The target is the endoribonuclease YbeY from the Parcubacteria group, or possibly one domain of it: MIELEINNQTIFRVSTKKIISLLSLAQKQIKQKGQKNISLAFVSPIQIKKLNKIYRKKDEVTDVLSFEDDGASPELGEIIICVIRAQKQAREFKHSLEKEVLRLALHGYLHLSGYDHVKENEAVEMEALEEKLMHKFYAKN

The starting design is a 65-residue minibinder: GMKYAFVRLFLLARDVKDMVTSDPEMNRIKARTIELWARVEAGEHTPELAREAKEVLAAYERATQ

Backbone model:
Amino acid sequence: MIELEINNQTIFRVSTKKIISLLSLAQKQIKQKGQKNISLAFVSPIQIKKLNKIYRKKDEVTDVLSFEDDGASPELGEIIICVIRAQKQAREFKHSLEKEVLRLALHGYLHLSGYDHVKENEAVEMEALEEKLMHKFYAKN
Amino acid sequence: GMKYAFVRLFLLARDVKDMVTSDPEMNRIKARTIELWARVEAGEHTPELAREAKEVLAAYERATQ
Repeated sequence: MIELEINNQTIFRVSTKKIISLLSLAQKQIKQKGQKNISLAFVSPIQIKKLNKIYRKKDEVTDVLSFEDDGASPELGEIIICVIRAQKQAREFKHSLEKEVLRLALHGYLHLSGYDHVKENEAVEMEALEEKLMHKFYAKN
Repeated sequence: GMKYAFVRLFLLARDVKDMVTSDPEMNRIKARTIELWARVEAGEHTPELAREAKEVLAAYERATQ
């Protein structure tokens, strides 16, 4: 079961229920057991750039960061999304901001769940899984 | 982990920065949060600081429930 806490000080509105539904679908797909608590925060470009510099040593804006909790079940971690960057990407990909935020939330969740990006075959596998889950989620609408 | 605690501390510092309250406990939490984040930003990434961060985060959760 997915428990979701959202920290949103932006004017963007997203359905908490839709995010939980997508992440629950992902949890079932990867056969992750038990309750997982996830915190999701929407931040400005300046705020995510600061976190990216401190923890990834990259002084640049990015779309999503994830920070795993390495000790406390059921706490999985924190997903940080830059809504302004997501908005730019939604325009580039020609889909809604809501769809892009959901995609980024899914991406962060998979990282927190142990899917990795370090090797090219792992990145391809993770991207394929993301595409499958997004397609499955929207096909049920 | 320590990064998770510090990221949550960062978010709390953002949330309390403009908070105006007469509640003494909330004012103590605000001051403590700002102090702890300044130490993280200055490069203090220690288990002791992470424990202090978790303590103020827990105090905030109790005070706002």

The site spans helices, strands and loops of the target. It offers a largely nonpolar patch (L51, I54, Y55, F67, I80), an acidic region (E5, D69, D70, E75, E78) and a group of amide side chains (N7, Q9, Q47). The binder meets it mainly through its first helix.

Structures and binding changes alike come from a model's predictions of each variant's interface, not from measurement. Each design is made from, and compared with, the best one so far, called the parent sequence. Residues belong to the binder unless identified as the target's.

## Design 1

How do Y4→R, F6→D and D15→Q rate as a modification? Most likely neutral for predicted binding, so the parent sequence stays.

All three lie in the first helix. Y4 rests against target D69, G77 and E78. Arginine keeps that packing, adds salt bridges to target D69, E75 and E78, and hydrogen-bonds to target S39. However, Q15 loses the aspartate's hydrogen bonds to target N7 and Q9, and D6 gives up a faint contact with target Y55. The gains and losses may cancel.

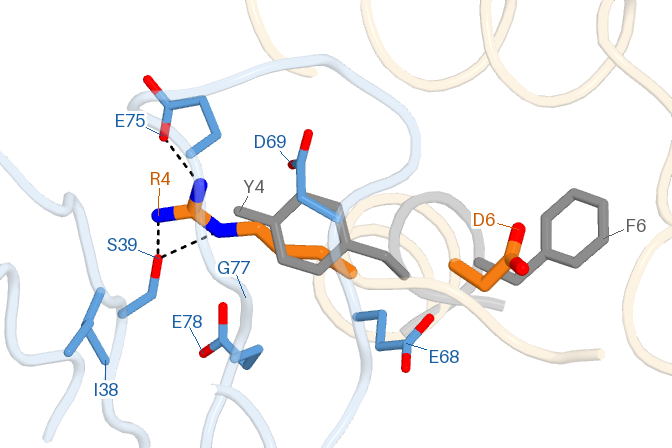
Y4→R and F6→D are shown with target S39, D69, E75 and E78, with old side chains gray, new ones orange and target residues blue. These views use one predicted model apiece and draw its polar contacts as dashes; the discussion ignores those that don't recur across predictions.

## Design 2

Which way does predicted binding move with H45→Q? Nowhere; it stays about flat, and the substitution is not kept.

H45, in a loop, leans on target Y55. Glutamine only grazes target I54 and Y55, while F10 picks up contact with target K50. The histidine ring appears dispensable here.

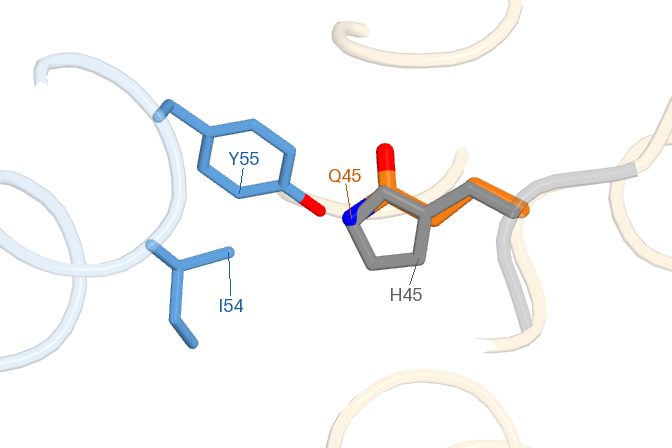
H45→Q is shown beside target I54 and Y55.

## Design 3

What is the expected binding consequence of K3→R, F6→W and R14→Y? Decline. The parent sequence stands.

In its first helix, K3 lies against target Y55, F6 brushes the same ring, and R14 hydrogen-bonds to target N7, Q47 and the backbone of F42. The variant cannot be placed on the target with confidence, so its contacts offer no explanation.

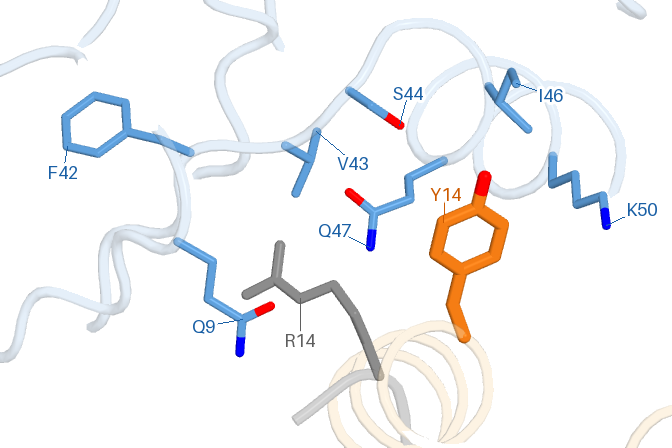
R14→Y is shown with target Q9, F42, V43 and Q47.

## Design 4

Is the variant with G1→S, R14→N and D15→R predicted to be the better binder? Yes, and it becomes the parent sequence.

At the N-terminus, glycine uses its backbone to bond with target D69 and D70. Serine keeps the latter bond, rests against that residue and adds a hydrogen bond to the backbone of target E68. The shorter N14 holds target Q47 but lets go of target N7 and F42. R15 bonds to target N7, as the aspartate does, while the backbone of L11 takes over the link to target Q9. The rearranged polar contacts may fit better, but no single substitution can be credited.

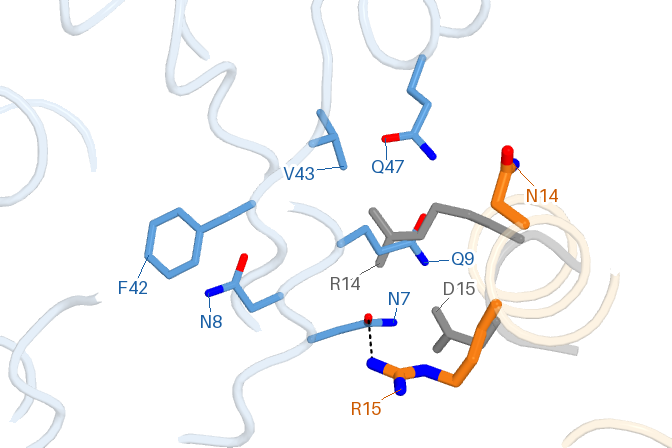
R14→N and D15→R are shown with target N7, Q9, F42 and Q47.

## Design 5

In what direction, if any, would E61→R move binding? In none, by the prediction, so E61 stays.

This third-helix glutamate sits near the like charge of target E5. Arginine removes that pairing but finds no lasting partner, and S1 loses its bond to the backbone of target E68. Any repulsion from E61 seems to cost little.

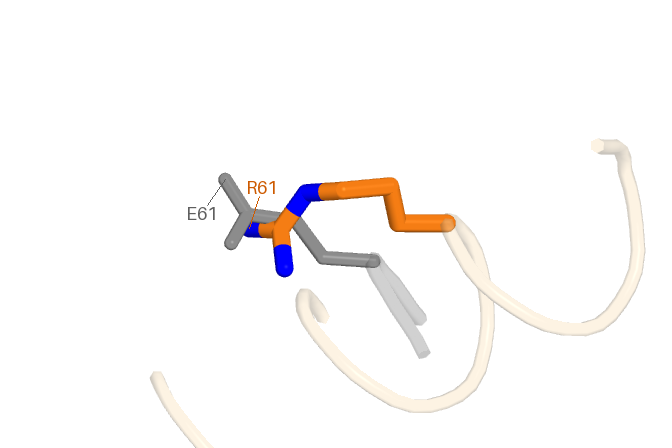
E61→R is shown with no target residue close enough to draw.

## Design 6

How does V7→I rate for modelled binding? Neutral, most likely, and valine is retained.

V7, in the first helix, nestles among target L51, Y55 and F67. Isoleucine, one carbon larger, trades target L51 for E78. L11 gains contact with target N7, but S1 loses hydrogen bonds and Y4 leaves target D69. The extra bulk seems tolerated without being useful.

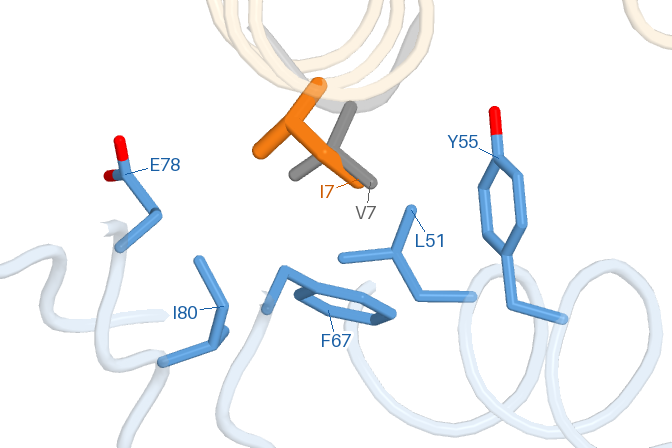
V7→I is shown among target L51, Y55, F67, E78 and I80.

## Design 7

Which direction does computed binding take with Y4→F, F6→L and E41→R? Downward, so none is carried forward.

F4 touches the same target residues as tyrosine, and L6 skims target Y55 as phenylalanine does. The visible loss is in the second helix, where E41 forms a salt bridge with target K50 and the positively charged arginine makes no stable contact. That is a plausible cause, though it is not isolated.

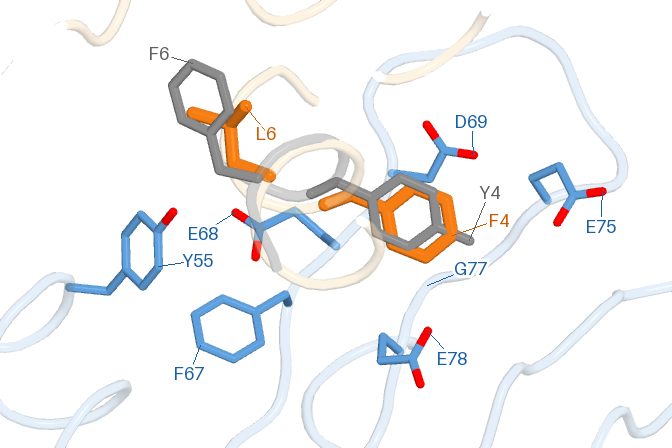
Y4→F and F6→L are shown with target Y55, F67, D69, G77 and E78.

## Design 8

What verdict describes the predicted effect of S1→G, K3→I and F10→H on binding? Decline. The parent sequence is unchanged.

These substitutions remove the serine hydroxyl near target E68 and D70, shorten the side chain lying on target Y55, and put a more polar ring where F10 meets target Q47, K50 and L51. No reliable bound arrangement emerges, so which change matters is unknown.

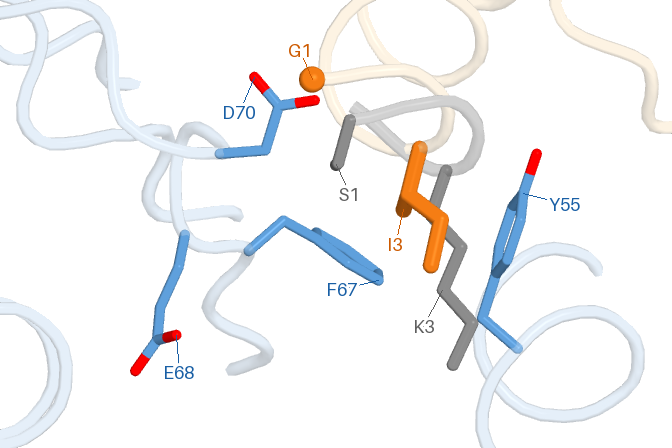
S1→G and K3→I are shown with target Y55, F67, E68 and D70.

## Design 9

Do K3→R, H45→Q and L49→N make the better binder? Yes, predicted better, and all three enter the parent sequence.

Like lysine, R3 lies along target Y55 near the positive charge of target R56, but it also reaches target F67, perhaps because its flat guanidinium group suits aromatic rings. Q45 settles against target Y55, whereas H45 has no persistent contact in the preceding parent sequence. Position 49, in the third helix, has none before or after. H45→Q alone is neutral in design 2, which hints at the other substitutions or at the combination.

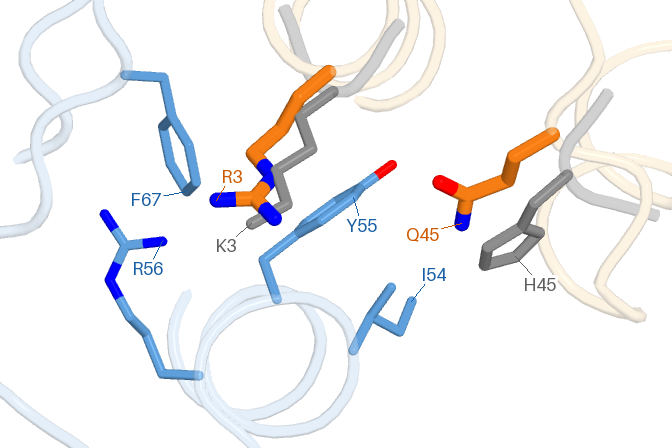
K3→R and H45→Q are shown with target I54, Y55, R56 and F67.

## Design 10

Where, if anywhere, would R15→Y, E41→Q and Q45→R move predicted binding? Downward, and they are dropped.

Y15 exchanges a hydrogen bond to target N7 for packing against target Q9. Uncharged Q41 loses the salt bridge to target K50, and R45 leaves target Y55 for a light touch on I54. L11 and N14 also lose hydrogen bonds, so the cost may be spread over several polar contacts.

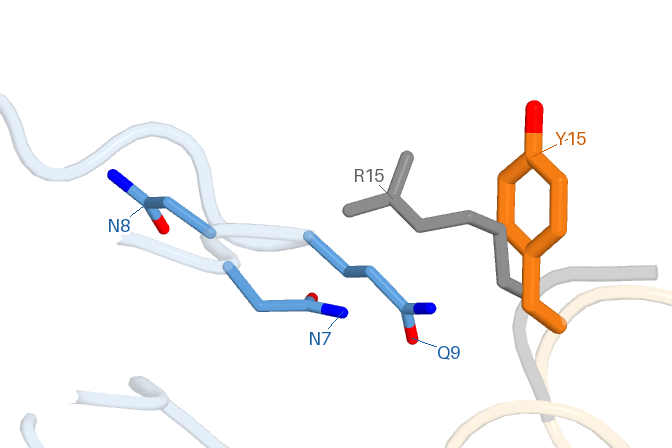
R15→Y is shown beside target N7, N8 and Q9.

## Design 11

How does F6→M rate as a change to predicted binding? Harmful, most likely, so F6 stays.

Both side chains make only glancing contact with target Y55, and the contacts do not explain the result. The ring might instead support the binder's own structure.

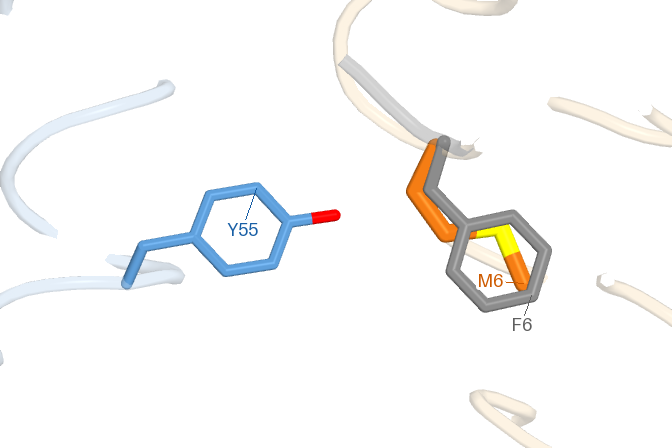
F6→M is shown next to target Y55.

## Design 12

Which way is binding expected to move with S1→G, R8→K and R15→I? Downward, leaving the parent sequence in place.

In the first helix, K8 reproduces the arginine's salt bridges to target E5 and E78 and its hydrogen bond to target S39. G1, however, loses the bonds to target E68, D69 and D70, and nonpolar I15 loses the one to target N7. Those losses are the likelier explanation.

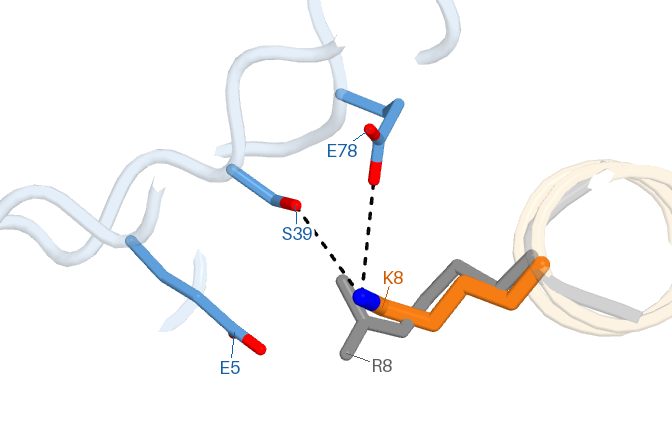
R8→K is shown with target E5, S39 and E78.

## Design 13

What do V7→I, L11→I and R15→E mean for modelled binding? Decline. None is kept.

I7 retains target F67 and I80 but loses target L51 and Y55. L11 sits on target A41 and bonds through its backbone to target Q9, while isoleucine, branched nearer the backbone, hardly reaches either. E15 touches target Q9 but lacks the bond to target N7. Since V7→I alone is neutral in design 6, suspicion falls more on positions 11 and 15.

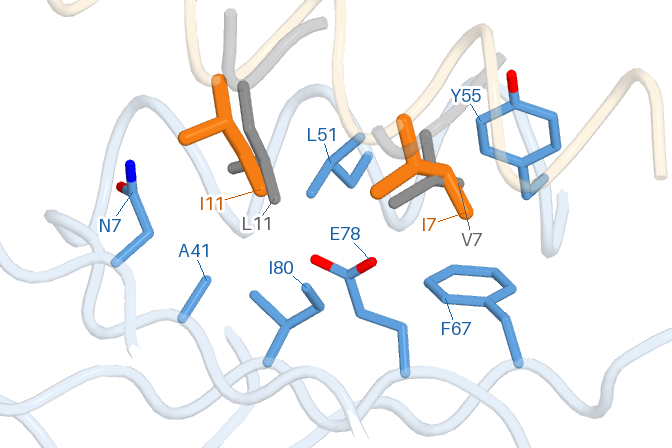
V7→I and L11→I are shown with target A41, L51, Y55, F67 and I80.

## Design 14

Is the Y4→L variant predicted to be the better binder here? Yes, by a large margin, and it becomes the parent sequence.

Leucine keeps the tyrosine's contacts with target D69, G77 and E78 and adds target F67. R8 also changes partners, leaving target E5 and S39 for a salt bridge with target E75 while still holding E78. Despite the surrounding acids, a compact, branched hydrocarbon seems to fit best, probably because it can tuck against the target's phenyl ring.

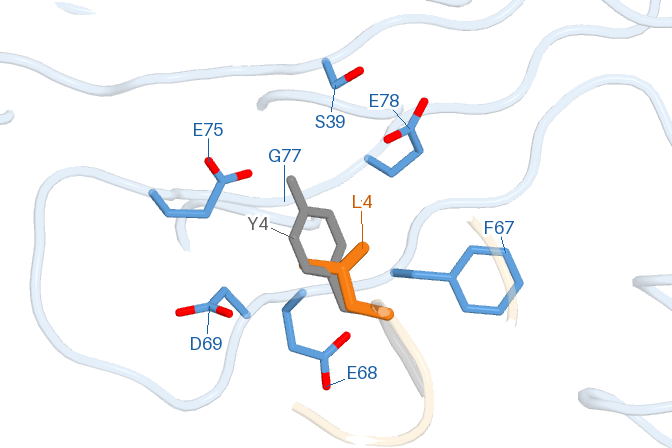
Y4→L is shown with target F67, D69, E75, G77 and E78.

## Design 15

In what direction, if any, would L4→R, N14→R and R15→D move binding? Sharply downward, by the prediction, so the parent sequence holds.

R4 forms salt bridges with target D69, E75 and E78, and R14 regains hydrogen bonds to target N7 and the F42 backbone. D15 maintains a bond to target N7. Yet positions 3 and 4 both come away from target F67, and R8 loses target E75. The added polar contacts apparently cannot replace that arrangement, although the reversions at 14 and 15 may share the blame.

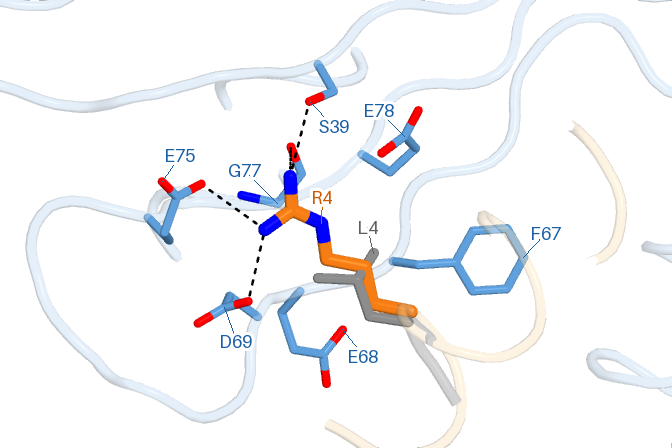
L4→R is shown with target S39, F67, D69, E75 and E78.

## Design 16

How do L4→Y, N14→R and N49→L rate for computed binding? Very harmful, most likely, and they are discarded.

Each restores a starting residue, replacing the leucine on target F67, the asparagine on target Q47 and an asparagine with no regular target partner. The modelled placement is too uncertain to read new contacts from. The result agrees with the preference for leucine in design 14 without isolating it.

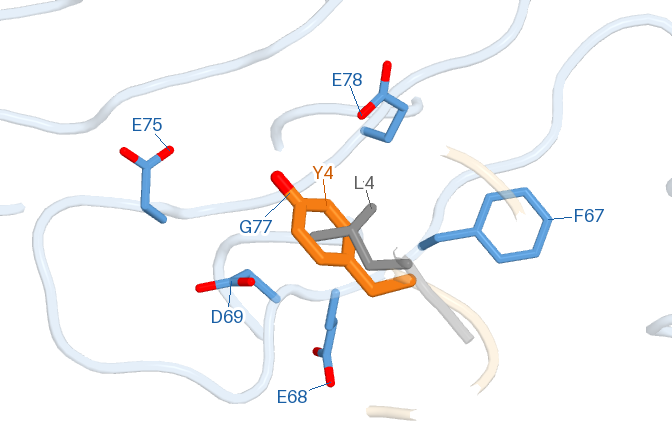
L4→Y is shown with target F67, D69, G77 and E78.

## Design 17

Which direction does predicted binding move with F6→M, R8→N and R15→L? Far downward, so the parent sequence remains.

Short, neutral asparagine at position 8 loses the salt bridges to target E75 and E78, and L15 loses the hydrogen bond to target N7. L4, L11 and N14 shed contacts too. M6 still just skims target Y55, but is unfavorable by itself in design 11. All three substitutions may contribute.

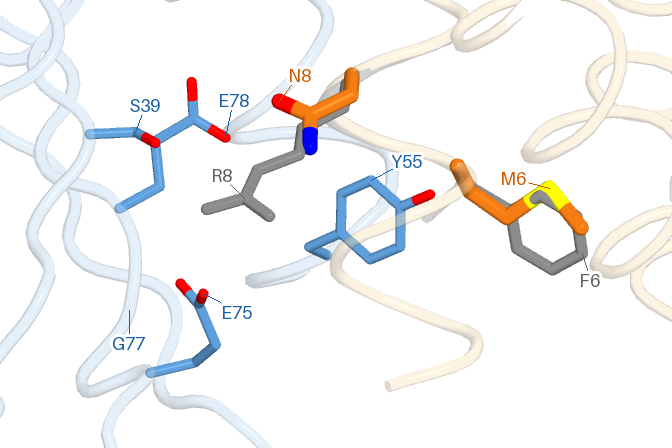
R8→N and F6→M are shown with target Y55, E75 and E78.

## Design 18

Is the variant with R3→Y, F10→Q and Q45→M expected to bind better? No, it is predicted to be much worse, and is not adopted.

Y3 keeps target Y55 but loses target F67. F10 spans target Q47, K50 and L51, whereas glutamine retains only the last and hydrogen-bonds to target Y55. M45 lies on target Y55 much as Q45 does. With L4 also leaving target G77 and L11 leaving target A41, thinner packing along the first helix is a reasonable explanation.

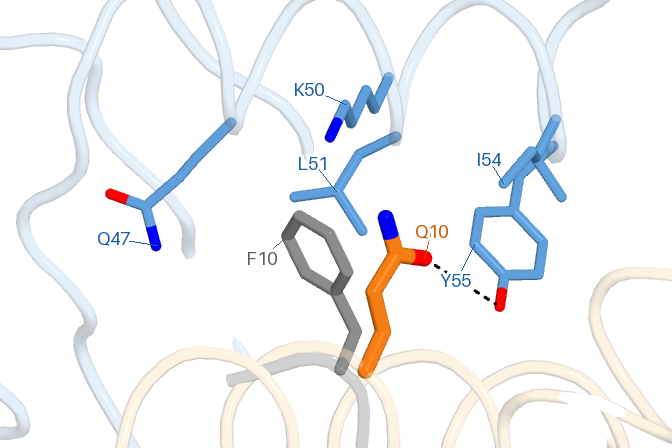
F10→Q is shown with target Q47, K50, L51 and Y55.

## What the target wants

Design 14 is the best overall and is predicted to bind far better than the start. It carries G1→S, K3→R, Y4→L, R14→N, D15→R, H45→Q and L49→N.

Its sequence is: SMRLAFVRLFLLANRVKDMVTSDPEMNRIKARTIELWARVEAGEQTPENAREAKEVLAAYERATQ

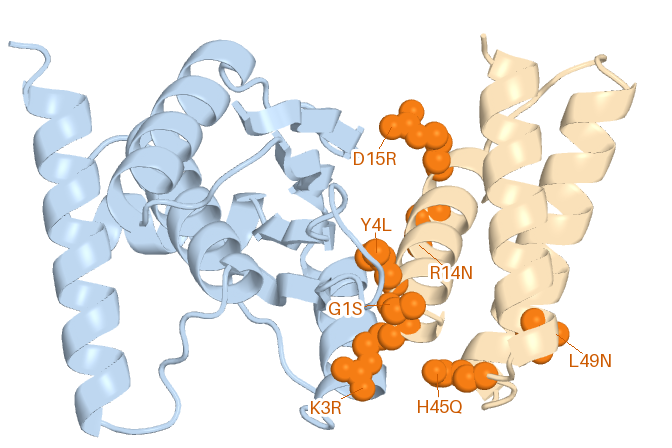
The final complex is shown with the target pale blue, the binder pale orange and side chains that differ from the start as orange spheres.

The predictions favor a first helix that packs closely against the target's nonpolar surface. The clearest evidence is for leucine at position 4, which joins R3 and V7 around target F67. Position 7 accepts valine or isoleucine. F10 covers target L51, L11 sits on target A41, and W37, never varied, rests on target I54.

Around this core, the favored designs have a positive side chain at position 8 for target E75 and E78, and a negative one at 41 for target K50. Hydrogen bonds run from S1 to target D69 and D70, from N14 to target Q47, and from R15 to target N7. These preferences, like those at 3, 10 and 11, come from combined substitutions and are less certain.

The predictions argue against tyrosine in place of L4, and against methionine in place of F6 despite its marginal contact. More tentatively, they disfavor polar residues at 10, hydrophobic ones at 15 and loss of the charge pairs at 8 and 41. They also give no support to trading the leucine at 4 for arginine, even though it forms salt bridges with the target's acids.